# Side-chain edits in a minibinder against a bacterial DUF6883 domain

A phenylalanine in a loop of the target, a bacterial DUF6883 domain-containing protein, marks the site addressed by this 78-residue minibinder. Beside it lie strands bearing both hydrophobic and charged side chains. All structures are computed, and every effect on binding is estimated from those models without measurement.

Target sequence: MKLPHADRLEIPKAKVVEYLLSSTHRAGRGKAGFFSAFGFQVSSWEALADALRQQARDNAVTLSEDTPFGTRYVIEGPLAASNGRQLQVRTVWFIDEGGQVPRFVTAYPLKRRMP

Starting binder: DRRLRRQAKRASRRLKRAERRGKVEKLPPRLARRVRAVAKHADRLLEEVDDVTADLEPFVRRALREMRRLLREIEKAN

Backbone model:
């Protein structure tokens, strides 16, 4: 199953710049370390936003979860880094009850066991 | 709005506390299931939403309203 309406993904600039790439945000600081280590920078924050959208388009939904507020979608799979490598990530998206546009909630770098 | 997210997290914690204390068990089964679902999903979603942007504000307001309604139902049953 693929994320519904994956061609219309909305990712607020503030969520990328002030959270995912912020070295000072309490909840996002560890994530910023992972993304910056893979070449993502605040000055070109659109690259991370585009990579997140592409990750969500290219991978099957790992978990969909009906909630009283709408549907939560979890997508695990590779995110193409700006330095040519792939970072395994979990992205979380939410479609409001009766809504059409998946809203970006958060992303987590995934720890990989060595193959 | 950071204030709105804080109010919603407080309501979520109250629902979880009521669940731990067995107060949800006094509700009709359908309502008890809704309390458990709301408490589970609201807390996780509010944690994942670290900053309430304008596009997430309506979601947080609806969640807060629903949690307050359920807390009133719990109070009436106990």
């Amino acid at each position: 199953m693929k994320l519904p309406h994956a061609d219309r993904l909305e990712i607020p600039k503030a969520k990328v710049v002030e959270y995912l790439l912020s070295s000072t945000h309490r909840a996002g600081r560890g994530k910023a370390g992972f993304f910056s280590a893979f070449g993502f920078q605040v000055s070109s924050w659109e690259a991370l936003a585009d990579a997140l959208r592409q990750q969500a388009r290219d991978n099957a939904v790992t978990l969909s979860e009906d909630t009283p507020f709408g549907t939560r979608y979890v997508i695990e799979g590779p995110l193409a880094a700006s330095n040519g490598r792939q970072l395994q990530v979990r992205t979380v998206w939410f479609i409001d009850e009766g809504g059409q546009v998946p809203r970006f909630v958060t992303a987590y770098p995934l720890k990989r066991r060595m193959p | 709005d950071r204030r709105l997210r804080r109010q919603a997290k407080r309501a979520s914690r109250r629902l979880k506390r009521a669940e731990r204390r067995g107060k949800v068990e006094k509700l009709p089964p359908r309502l008890a299931r809704r309390v458990r679902a709301v408490a589970k999903h609201a807390d996780r979603l509010l944690e994942e939403v670290d900053d309430v942007t304008a596009d997430l504000e309506p979601f947080v307001r609806r969640a807060l309203r629903e949690m307050r309604r359920l807390l009133r139902e719990i109070e009436k049953a106990n």

In the starting model, binder helices 2 and 3 flank target F69, and the loop between them reaches target P12, Y19 and R103. Each variant is compared with the template, the best design up to that point.

## E48Q

Binder E48, in helix 2, forms a salt bridge with target R72 and rests against V92. The edit E48Q is predicted to impair binding severely, and the variant has no reliable docked position. Glutamine keeps the size of glutamate but not its charge, suggesting that the ion pair matters.

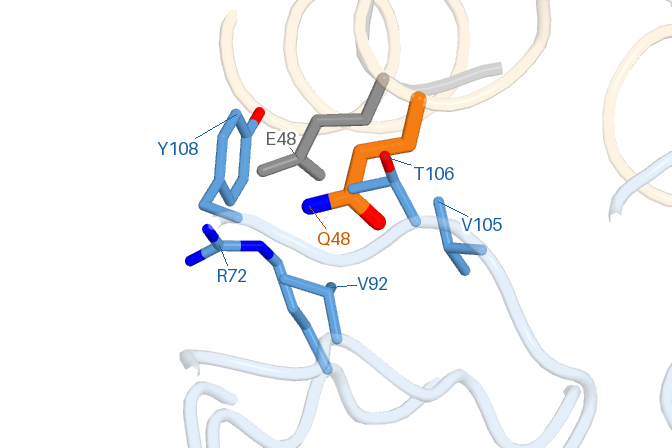
E48Q laid onto the template's pose near target R72 and V92, with the old side chain gray, the new one orange and target residues blue. In every panel, a dashed line is a polar contact in that particular model; the text counts only contacts that most of the models share.

## L56Y

Binder L56, in the loop, lies against target R103. In mutant L56Y, predicted binding is enhanced. The tyrosine retains R103, reaches target K15 and hydrogen-bonds to the backbone of F104. A larger ring with a polar tip probably suits this partly polar surface, even though binder D50 loses its hydrogen bond to target Y19. This variant becomes the template.

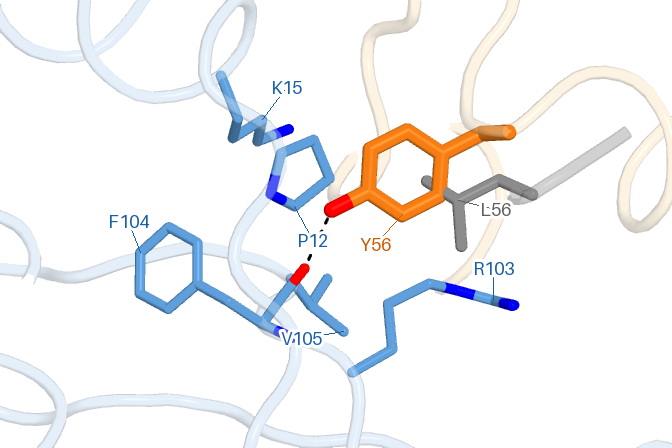
L56Y with target K15, R103 and F104.

## H41K

Binder H41, in helix 2, sits against target E65 and T67. H41K is predicted to be detrimental to binding. The lysine keeps both neighbors, touches target P68 and forms a salt bridge with E65. These gains do not explain the decline, although the compact ring may fit the strand better than a flexible chain. H41 stays.

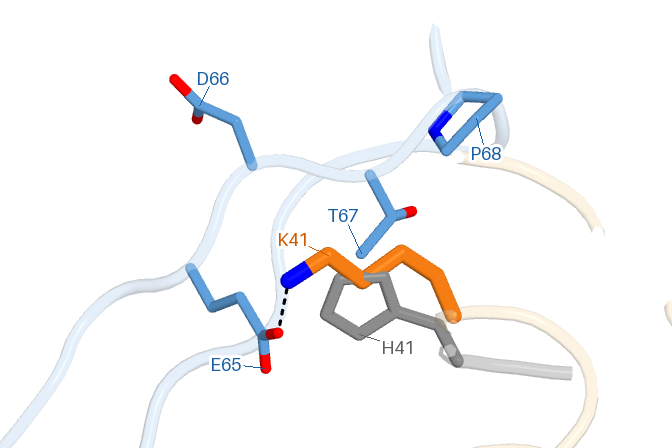
H41K with target E65, T67 and P68.

## E66M

Binder E66, in helix 3, contacts target F69. With E66M, modelled binding comes out about equal to that of the template. Methionine touches target P68 as well as F69, but extra nonpolar contact here seems to add little. The edit is not carried forward.

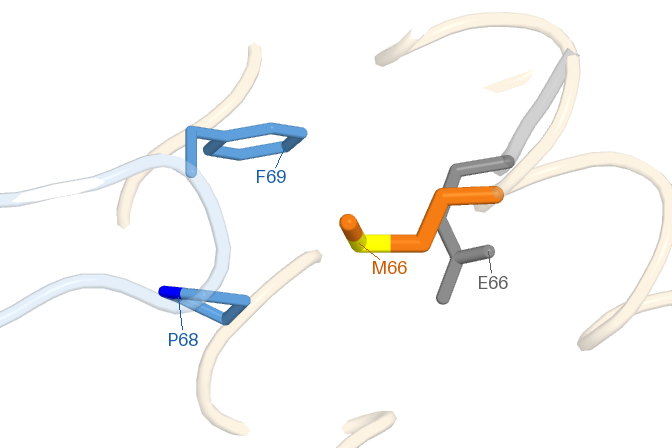
E66M with target P68 and F69.

## E48N

In the current template, binder E48 pairs with target R72, touches T106 and makes a backbone hydrogen bond to K15. E48N brings a large predicted impairment, and again no dependable complex emerges. Neither the longer nor the shorter amide replaces glutamate, which points to the negative charge as the shared loss.

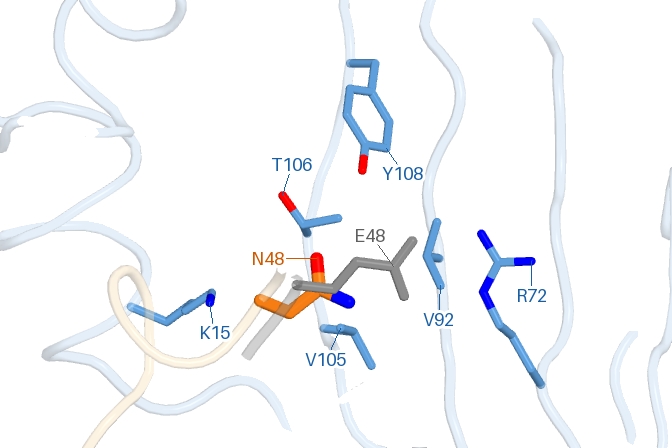
E48N laid onto the template's pose near target K15, R72 and T106.

## E57Y

Binder E57, in the loop, has no consistent contact with the target. In mutant E57Y, predicted binding is greatly enhanced. The tyrosine lies against target F104 and V105 and hydrogen-bonds to the F104 backbone, while binder Y56 now bonds to target E10 and rests on P12 and R103. The gain probably comes from placing an idle position against a strand that offers both nonpolar surface and a backbone partner. The template now carries L56Y+E57Y.

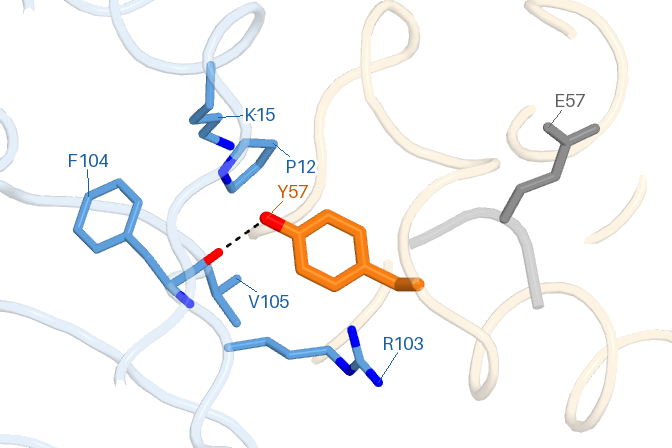
E57Y with target R103, F104 and V105, the earlier binder laid onto the new pose.

## F59M

Binder F59, in helix 3, rests on target F94 and makes a backbone hydrogen bond to D96. F59M is predicted to be highly detrimental. Methionine still touches F94, but the D96 bond disappears and binder L45 loses target R72 and F94. The aromatic ring may brace both helices against this strand.

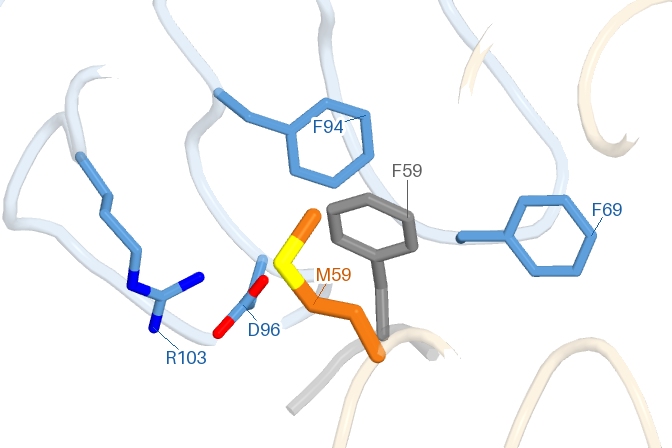
F59M with target F69, F94 and D96.

## E19V

Binder E19 lies in helix 1 and makes no sustained target contact. With E19V, computed binding comes out far weaker than for the template. Valine is also out of contact, yet helix 2 loses interactions with target P68, R72 and V92. Local contacts offer no explanation, but a β-branched residue may disturb helix 1 and the fold it supports.

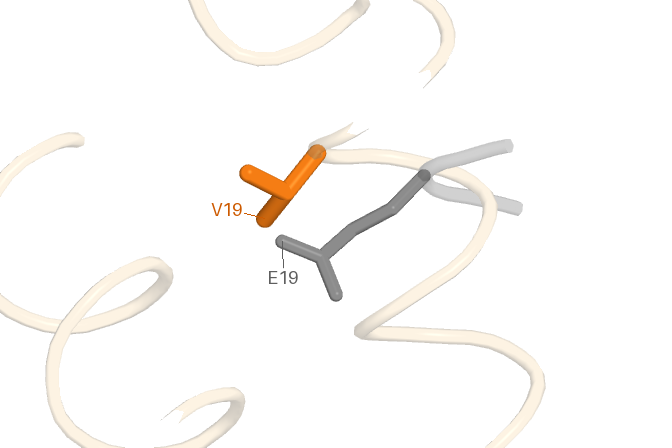
E19V, with no target residue close enough to be drawn.

## R44I

Binder R44, in helix 2, forms a salt bridge with target E65 while lying against the like-charged R72. The predicted consequence of R44I is impaired binding. Isoleucine still touches R72 but cannot pair with E65, and binder Y56 loses its bond to target E10. The salt bridge apparently outweighs any repulsion between the arginines.

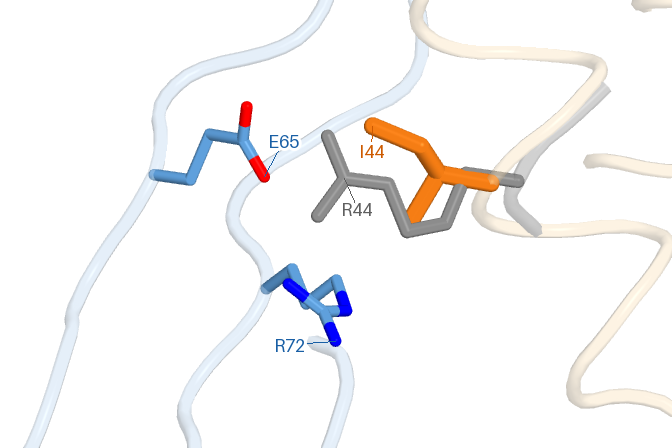
R44I with target E65 and R72.

## F59L

Binder F59 remains in place against target F94, with its backbone bonded to D96. In mutant F59L, predicted binding is sharply diminished. Like methionine, leucine keeps F94 but loses the D96 bond, and binder L45 again parts from target R72 and F94. Hydrophobicity alone thus seems insufficient, and the size and flat shape of phenylalanine probably matter.

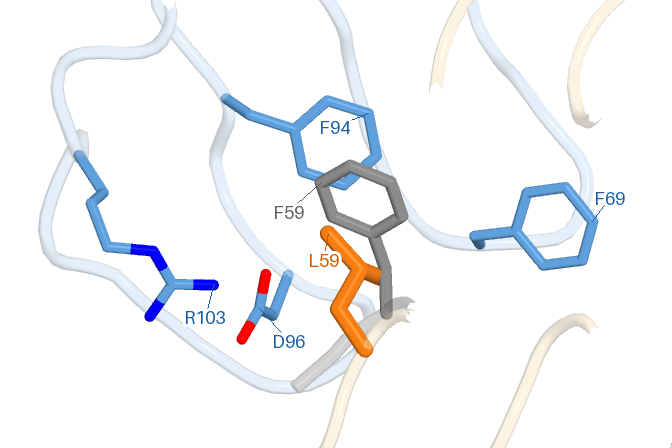
F59L with target F69, F94 and D96.

## V38E

Binder V38, in helix 2, nestles against target P68 and F69. V38E is predicted to be very harmful to binding, and the model finds no credible placement for the variant. A carboxylate pressed against these nonpolar rings would likely shed water without gaining a polar partner.

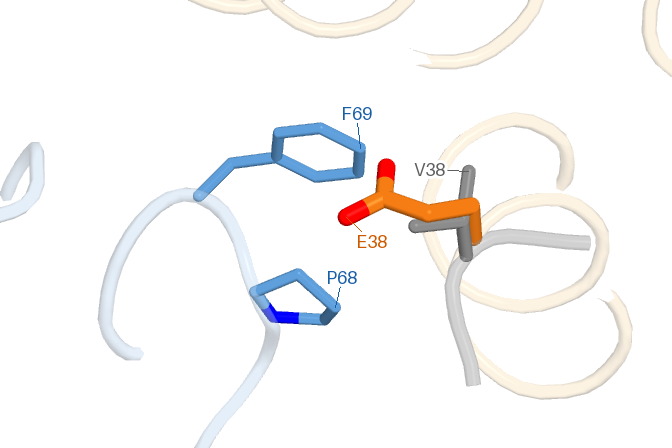
V38E laid onto the template's pose near target P68 and F69.

## A63W

Binder A63, in helix 3, touches target F69. With A63W, modelled binding comes out much weaker than for the template. Tryptophan reaches both F69 and F94, and binder R34 and A37 engage target P68, but binder H41 leaves P68 and D50 loses its salt bridge to target K15. The bulky ring probably displaces the binder from its better fit.

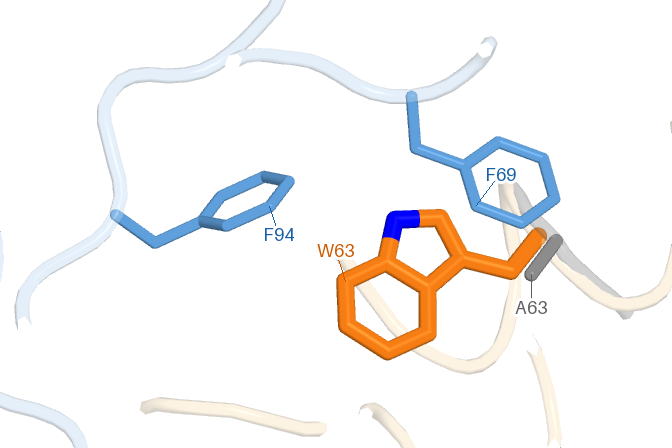
A63W with target F69 and F94.

## R62K

Binder R62, in helix 3, lies against target F69 and forms a salt bridge with D96. R62K causes a large predicted loss of binding. Lysine keeps neither interaction and only grazes target E97. Positive charge is apparently not enough, and the longer reach and flat guanidinium group of arginine may let it serve both partners.

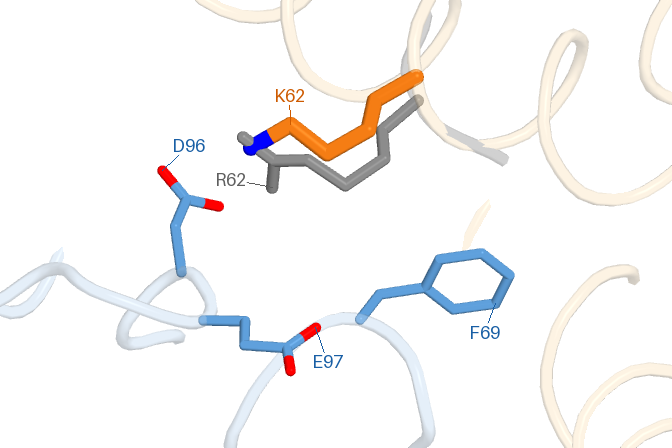
R62K with target F69, D96 and E97.

## T53G

Binder T53, in the loop, rests against target A14 and K15. In mutant T53G, predicted binding is diminished. Glycine makes no lasting contact, and although binder V52 picks up target A14 and Y19, the salt bridge from binder D50 to K15 is lost. Removing the side chain probably lets the loop loosen and shift.

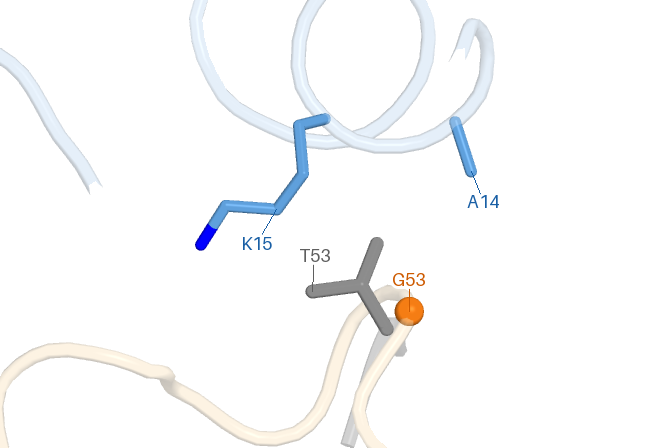
T53G with target A14 and K15.

## P58N

Binder P58, at the start of helix 3, contacts target D96 and R103. P58N is predicted to be unfavorable for binding. Asparagine has no persistent target contact, and binder Y56 loses target E10 and P12. Proline likely supplies both a contact surface and a rigid backbone next to the tyrosines.

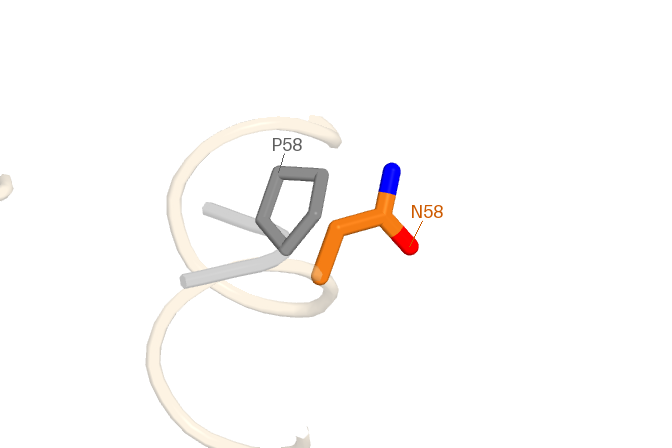
P58N, with the earlier binder laid onto the new pose and no target residue close enough to be drawn.

## D50P

Binder D50, in the loop, touches target K15 and Y19 and forms a salt bridge with K15. With D50P, computed binding comes out far weaker than for the template. Proline still touches both residues but cannot form the ion pair, and contacts with target R72, V92 and D96 are lost elsewhere. The missing charge, a constrained loop or both could be responsible.

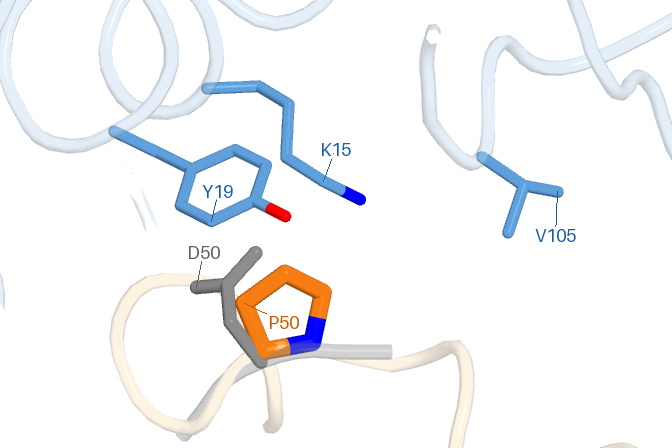
D50P with target K15 and Y19.

## The resulting design

The best design is L56Y+E57Y. Its modelled interface is confidently placed, and its predicted binding is far better than that of the starting binder.

Final binder: DRRLRRQAKRASRRLKRAERRGKVEKLPPRLARRVRAVAKHADRLLEEVDDVTADYYPFVRRALREMRRLLREIEKAN

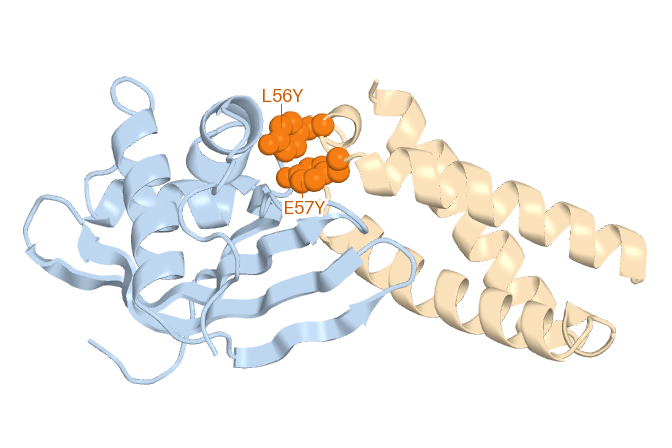
The final complex, with the target pale blue, the binder pale orange and the side chains of L56Y+E57Y as orange spheres.

## What the predictions favor

Around target P68, F69 and F94, the predictions favor closely fitted nonpolar side chains: valine at binder position 38, phenylalanine at 59 and a small residue at 63. In the binder loop they favor tyrosines at 56 and 57, which combine ring contact with hydrogen bonds, the former to target E10 and the latter to the F104 backbone. T53 and P58 appear to support this arrangement, and histidine is preferred to lysine at 41.

The favored charges complement the target, with binder E48 facing R72, D50 facing K15, R44 facing E65 and R62 facing D96. The models argue against neutralizing these residues, replacing R62 with lysine, placing a charge at 38, crowding 63 or substituting an aliphatic side chain for F59. Added contacts alone do not ensure better predicted binding, and even a position away from the interface, such as binder E19, may not tolerate valine.